# Minibinder variants against the twitching motility protein PilT

A methionine on a surface helix marked the centre of the site on the target, the twitching motility protein PilT from Rickettsiales. A 63-residue minibinder enclosed it between its second and third helices. All structures and binding effects described here were computed, not measured.

Target sequence, possibly a single domain: MKAVFDTNILIDYLSGNLLTYKELKLYKNPQISIITKMEILVGASKDNQEMIREFLDNFTIINLNEEIAEVTVGIRKEHKIKLPDAIIWATAKYSNSLLITRNTKDFPAQAPDIKIPYNI

Starting binder: NKLKMYKELKKRVEKILKNNGGTVTYKEYERLKKQALIILKGGPPDIGQKVLFIFFDAKRKIQ

Folding the sequences together gives this model.
Amino acid sequence: MKAVFDTNILIDYLSGNLLTYKELKLYKNPQISIITKMEILVGASKDNQEMIREFLDNFTIINLNEEIAEVTVGIRKEHKIKLPDAIIWATAKYSNSLLITRNTKDFPAQAPDIKIPYNI
Amino acid sequence: NKLKMYKELKKRVEKILKNNGGTVTYKEYERLKKQALIILKGGPPDIGQKVLFIFFDAKRKIQ
């Protein structure tokens, strides 16, 4: 069972939310998109960068490639979601993985490959 | 083993907070940072989350 974690879930991890701990333990090889790594590091202060990079390196980081780009285009044509979110969802599809997210506003919650693990 | 290392870090933070009346000095913070980074290297992510929680809690308490 494979999962790609959306940025909002990793922000919860960084805040120490106990519900995210339970979700993280469900997966042997947790994955993130390179987009998620970028978003978190852009938001991190300089003095937190080293600690946060080390934590992010615990995940399998999936780089953008041509296959993910093609899936992203398909998602954008079908759904009105922002490009970073479309790339993250495309990354999950490329990796044959669930997308773990709290973003019920932008992602169609009924999609079979989307899991909403908890509400805050 | 990473769980043992995490437990040692947690005890260190608790002792610092007890000795200092709920605060952490900058020198103690820097030592905690080094210890936390050693634990974080190579995972696993669930231990890493526990380490980050304790570390950032201590950071918020720098005097």

That methionine, target Met51, lay beside Phe55, with acidic Asp47, Glu50 and Glu54 on one flank and Tyr13, Tyr21 and Lys25 on the other. Each step mutated the template, meaning the best design so far, and only improvements were carried forward.

Step 1. Binding-wise, the D46S/G48S variant was predicted to be impaired. In helix 3, binder Asp46 had rested against target Tyr21 and Lys25, while Gly48 grazed target Phe55. The variant could not be placed reliably; lost charge or crowding at the glycine may have contributed.

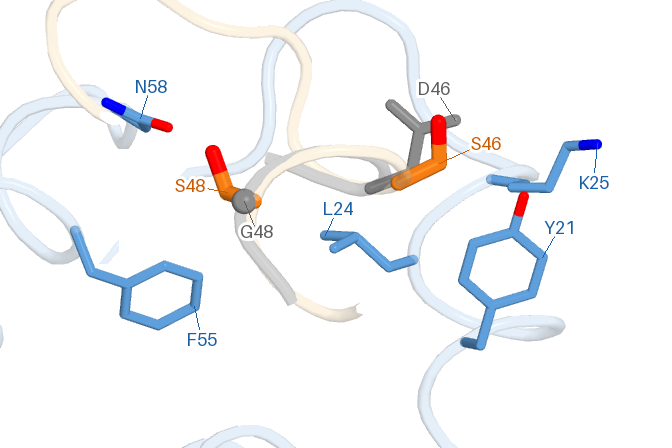
D46S and G48S overlaid on the template pose near target Tyr21, Lys25 and Phe55, with old side chains gray, new ones orange and target residues blue. Only one of the repeated predictions is pictured each time, with dashes for its possible hydrogen bonds; the description keeps to bonds found in a majority of the models.

Step 2. Predicted binding deteriorated after L52F. Binder Leu52 had nestled against target Met51 and Phe55. No dependable pose emerged, but a rigid ring may have been too bulky for this central spot.

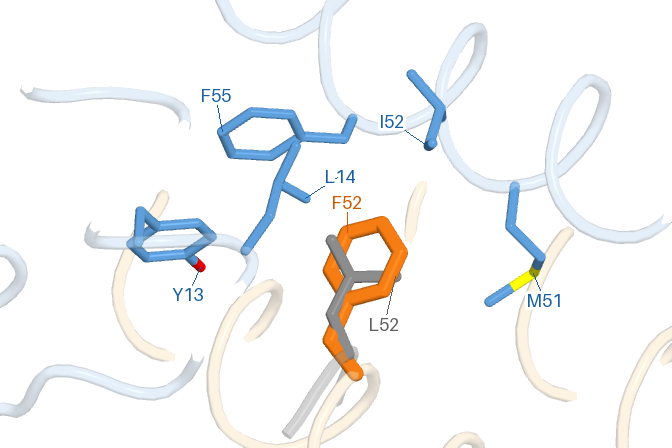
L52F with target Met51, Ile52 and Phe55.

Step 3. Change: P45K with K50L. Predicted verdict: destabilizing for binding. Binder Pro45, at the start of helix 3, had contacted target Leu24, Pro30, Asn58 and Phe59, and binder Lys50 had leaned on target Tyr21. The variant's placement was uncertain, and the two effects could not be separated.

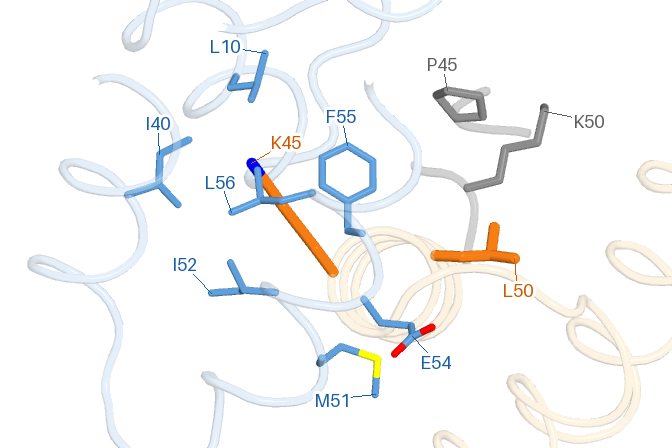
P45K and K50L overlaid on the template pose, with target Met51, Glu54 and Phe55.

Step 4. The L37G/L40I variant was impaired in modelled binding. From helix 2, binder Leu37 and Leu40 had both covered target Met51 and Glu54. Glycine removes a side chain and tends to loosen helices, a plausible cause, although this double mutant gave no trustworthy pose.

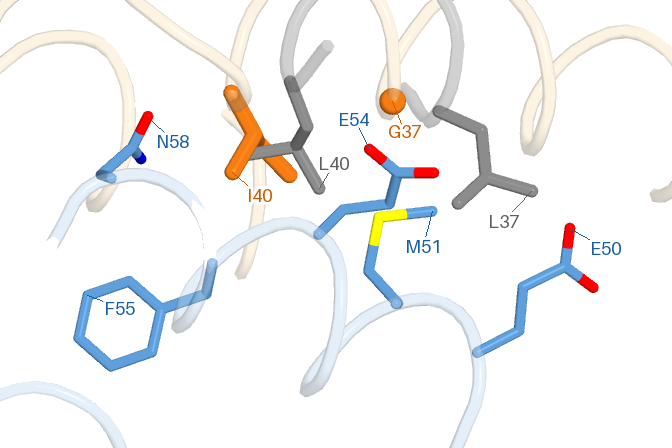
L37G and L40I with target Glu50, Met51, Glu54 and Asn58.

Step 5. Computed binding deteriorated after A36W with F56N. Binder Ala36 had touched target Met51, and binder Phe56 had lain against target Asn48. The new arrangement was unresolved; either the tryptophan's bulk or the loss of the phenyl ring could have been responsible.

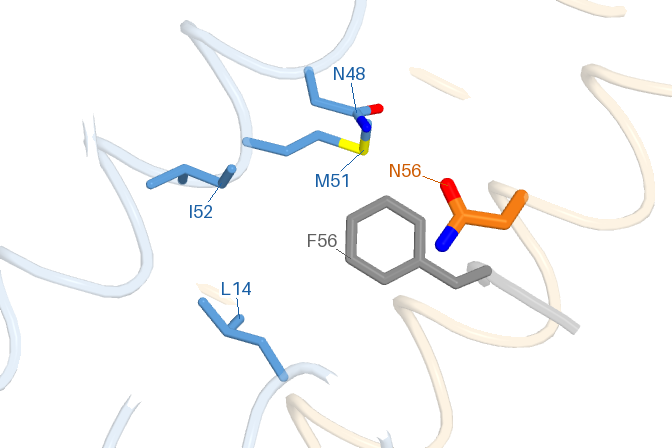
F56N with target Leu14, Asn48, Met51 and Ile52.

Step 6. Change: F55M. Predicted verdict: strongly stabilizing for binding. Binder Met55 packed against target Met51 as the phenylalanine had, perhaps fitting better through its flexibility. Binder Phe56 reached target Ile52, and the Gly42 backbone hydrogen-bonded to target Asn58. Binder Lys33 traded its salt bridge with target Glu50 for a hydrogen bond to the Asp47 backbone, while binder Leu37 left target Glu54. This became the template.

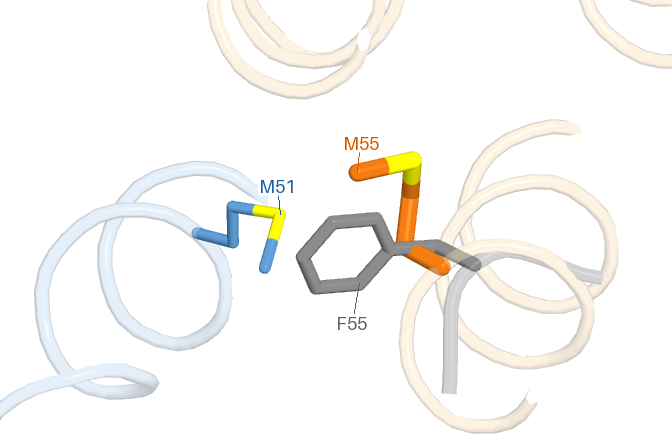
F55M with target Met51.

Step 7. Binding-wise, the K50I/K59R variant was predicted to be severely impaired. Binder Lys50 had only brushed target Tyr21, whereas Lys59 had made a hydrogen bond to target Ser45 and a salt bridge with Asp47. Arginine keeps the charge but alters its geometry. Without a reliable pose, the cause stayed open.

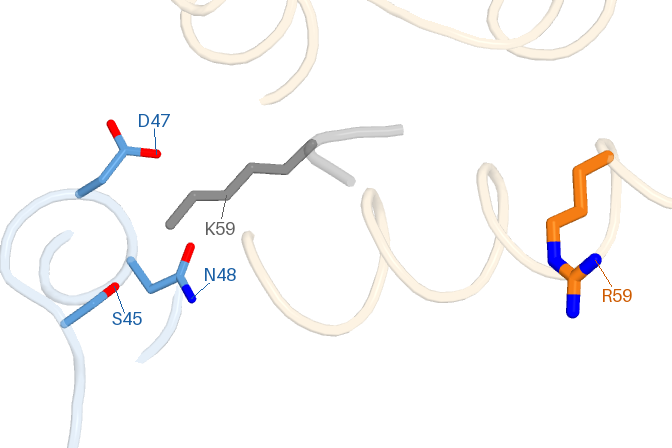
K59R overlaid on the template pose near target Ser45, Asp47 and Asn48.

Step 8. Predicted binding deteriorated sharply after K50L alone. The variant had no well-defined placement, and the marginal contact of binder Lys50 with target Tyr21 did not explain so large a loss. Removing this lysine may also have hurt in steps 3 and 7.

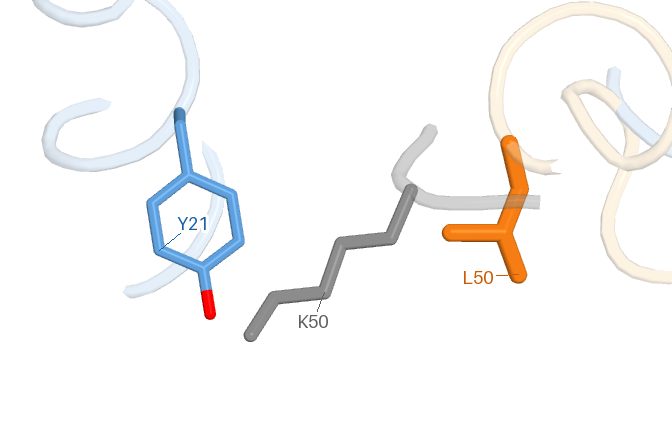
K50L overlaid on the template pose near target Tyr21.

Step 9. Change: K33I with L40F. Predicted verdict: strongly destabilizing for binding. Binder Lys33 and Leu40 had both flanked target Met51, with the lysine also bonding to the target Asp47 backbone. Isoleucine cannot make that bond and phenylalanine might crowd the methionine, but the model was too uncertain to confirm either.

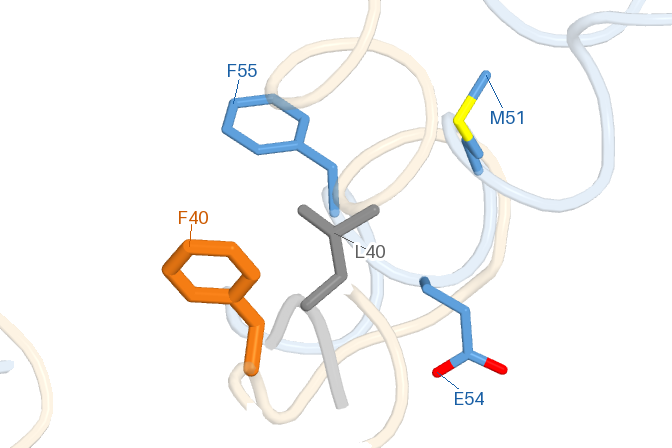
L40F overlaid on the template pose near target Met51, Glu54 and Phe55.

Step 10. The L37W/Q49F variant was greatly impaired in computed binding. Where binder Gln49 had engaged target Tyr13, Phe49 also spread across Tyr21, Leu24, Pro30, Phe55, Asn58 and Phe59. However, the pose shifted, and binder positions 33, 37 and 40 all lost target Met51. The broader aromatic contact apparently could not compensate for uncovering the methionine.

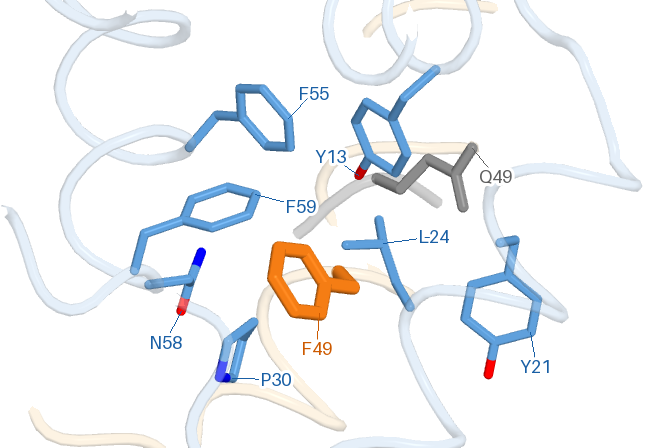
Q49F with target Tyr13, Tyr21, Leu24, Phe55 and Phe59.

Step 11. Predicted binding improved after L40I with Q49R. Binder Ile40 kept target Met51 and the backbone bond to Asn58, and added Glu54 and Phe55. Binder Arg49 still lay against target Tyr13 but lacked glutamine's hydrogen bond. Binder Leu37 regained target Glu54, and Phe53 reached target Leu14. Fuller packing may explain the gain, and both mutations entered the template.

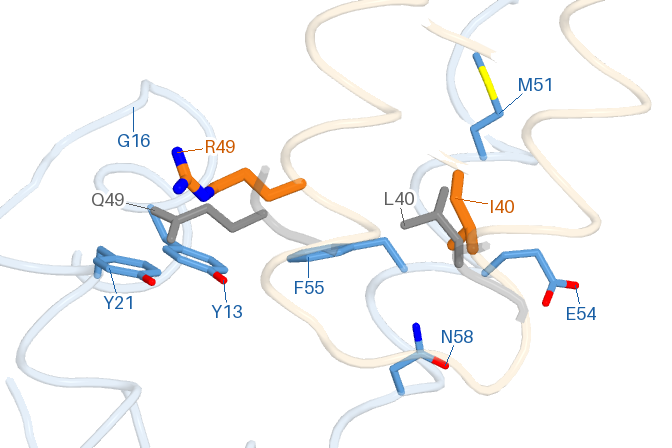
L40I and Q49R with target Tyr13, Met51, Glu54, Phe55 and Asn58.

Step 12. Change: K33S with M55V. Predicted verdict: strongly destabilizing for binding. Binder Lys33 had engaged target Asp47, Glu50 and Met51, and binder Met55 had also touched Met51. No credible pose was obtained; the shorter replacements probably lacked the necessary reach.

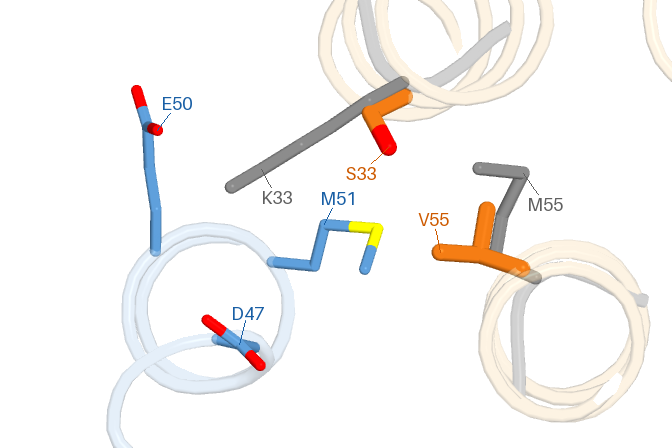
K33S and M55V overlaid on the template pose near target Asp47, Glu50 and Met51.

Step 13. Binding-wise, the R49H/L52S variant was predicted to be badly impaired. Binder Arg49 had contacted target Tyr13, and Leu52 had covered target Met51 and Phe55. A small polar serine would be expected to suit that greasy patch poorly, but the pose was indeterminate and neither mutation was isolated.

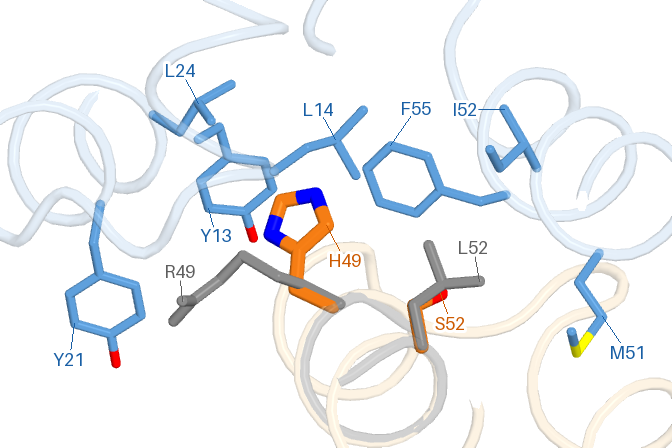
R49H and L52S overlaid on the template pose near target Tyr13, Met51 and Phe55.

Step 14. Modelled binding deteriorated after R49Q. Binder Gln49 recovered its hydrogen bond to the target Tyr13 backbone, while binder Phe53 lost target Leu14. Arginine was thus preferred in this template, possibly through its effect on neighbouring packing.

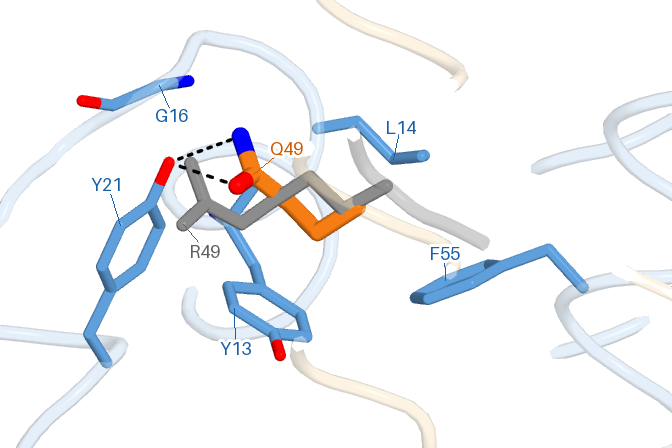
R49Q with target Tyr13, Leu14 and Gly16.

Step 15. Change: F53L. Predicted verdict: stabilizing for binding. Binder Phe53 had spanned target Leu14, Ser15 and Gly16, whereas Leu53 touched only Gly16. Binder Glu30 also drew close to the like-charged target Asp47. These contacts did not explain the gain, though leucine may sit more easily where the target helix ends. F53L was carried forward.

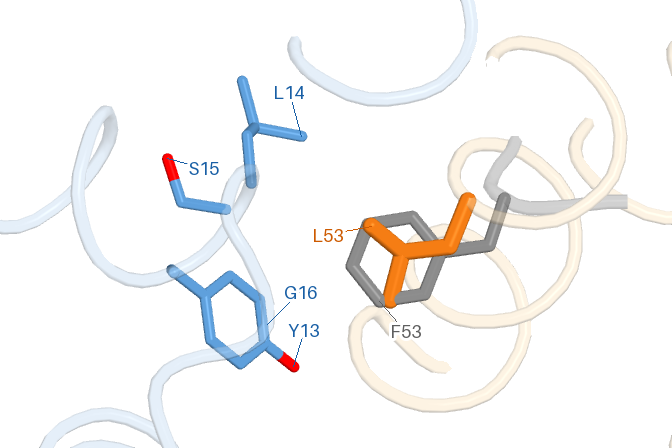
F53L with target Leu14, Ser15 and Gly16.

Step 16. The Y26R/R49Q variant was improved in predicted binding. Binder Tyr26 had scarcely reached target Asp47, but Arg26 formed a salt bridge with it, and binder Tyr29 bonded to its backbone. Binder Lys33 left that backbone and paired with target Glu50. Binder Gln49 kept the contact with target Tyr13 and added hydrogen bonds to the Tyr13 and Asn17 backbones. Since R49Q alone had hurt in step 14, Arg26 seemed the likelier contributor, though it was not tested singly. Both mutations joined the template.

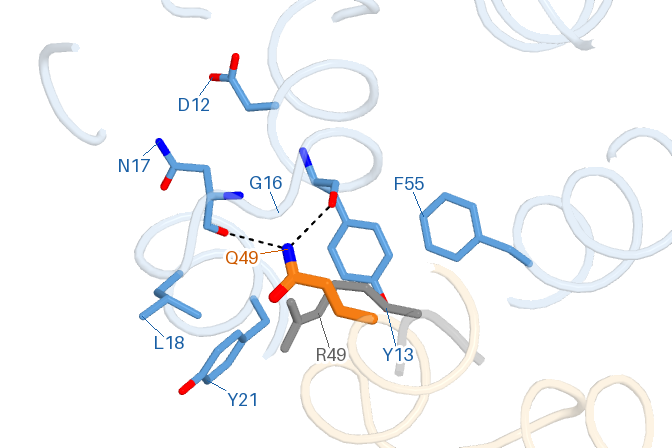
R49Q with target Tyr13, Gly16 and Asn17.

Step 17. Computed binding deteriorated steeply after L37Y. Binder Tyr37 retained target Glu50 and Glu54, even hydrogen-bonding to the latter, but lost leucine's contact with Met51. The salt bridge from binder Lys33 to target Glu50 moved to Asp47. As in step 10, an aromatic residue here left the methionine, which probably outweighed the new bond.

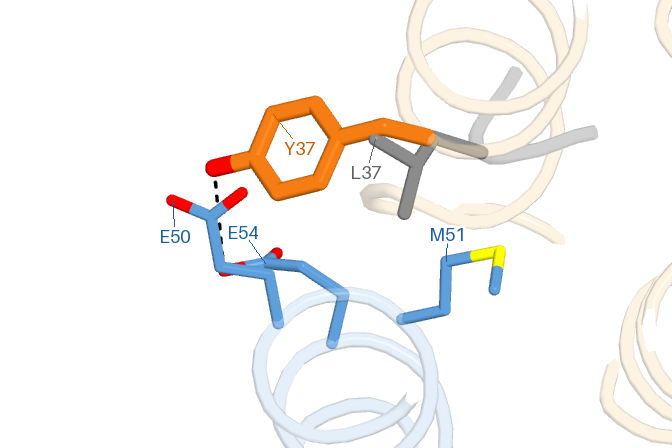
L37Y with target Glu50, Met51 and Glu54.

Step 18. Change: D46P. Predicted verdict: strongly destabilizing for binding. Binder Asp46 had touched target Tyr21 and formed a salt bridge with Lys25. Pro46 contacted both, plus Leu24, but offered no charge, and neighbouring binder Pro45 lost target Tyr21 and Lys25. Consecutive prolines may also have distorted the start of helix 3.

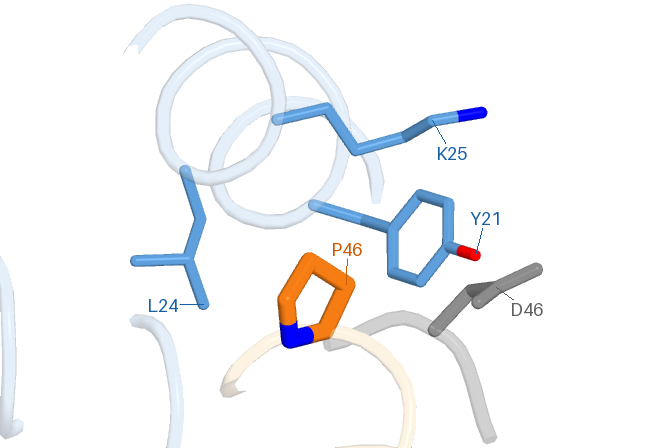
D46P with target Tyr21, Leu24 and Lys25.

Step 19. Binding-wise, the D46Y variant was predicted to be impaired. Binder Tyr46 kept target Tyr21 but gave up the salt bridge with Lys25, and binder Lys33 lost its pairing with target Glu50. Every variant replacing Asp46 had ranked lower, suggesting that its charge mattered.

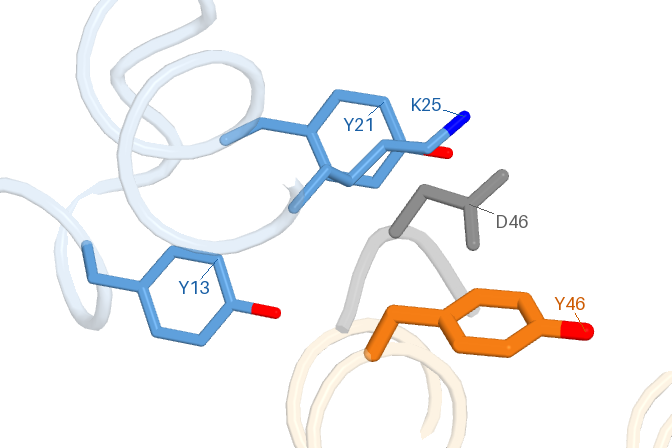
D46Y with target Tyr13, Tyr21 and Lys25.

The best design overall came from step 16 and was predicted to bind far better than the start, with a confidently modelled interface. It carried Y26R, L40I, F53L and F55M, with position 49 back at glutamine.

Final binder: NKLKMYKELKKRVEKILKNNGGTVTRKEYERLKKQALIIIKGGPPDIGQKVLLIMFDAKRKIQ

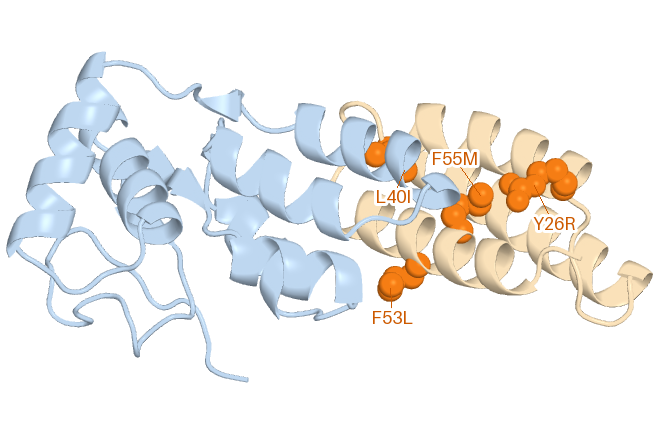
The final complex, with the target pale blue, the binder pale orange and side chains that differ from the start as orange spheres.

The predictions favoured surrounding target Met51 and Phe55 with medium-sized, nonaromatic hydrophobic side chains: binder Leu37, Ile40, Leu52 and Met55. Leucine also outranked phenylalanine at binder position 53, beside target Gly16. At the rim they favoured complementary charges, with binder Arg26, Lys33 and Asp46 facing target Asp47, Glu50 and Lys25, respectively. Binder position 49 suited a long polar side chain against target Tyr13: arginine won the direct comparison, while glutamine served alongside Arg26.

The predictions disfavoured aromatic rings at binder positions 37, 52 and 55, loss of the acid at 46, and hydrophobic replacement of Lys50. Shrinking the residues around target Met51 also fared poorly, although only paired mutations tested this. Extra contacts elsewhere did not rescue variants that lost packing against that methionine.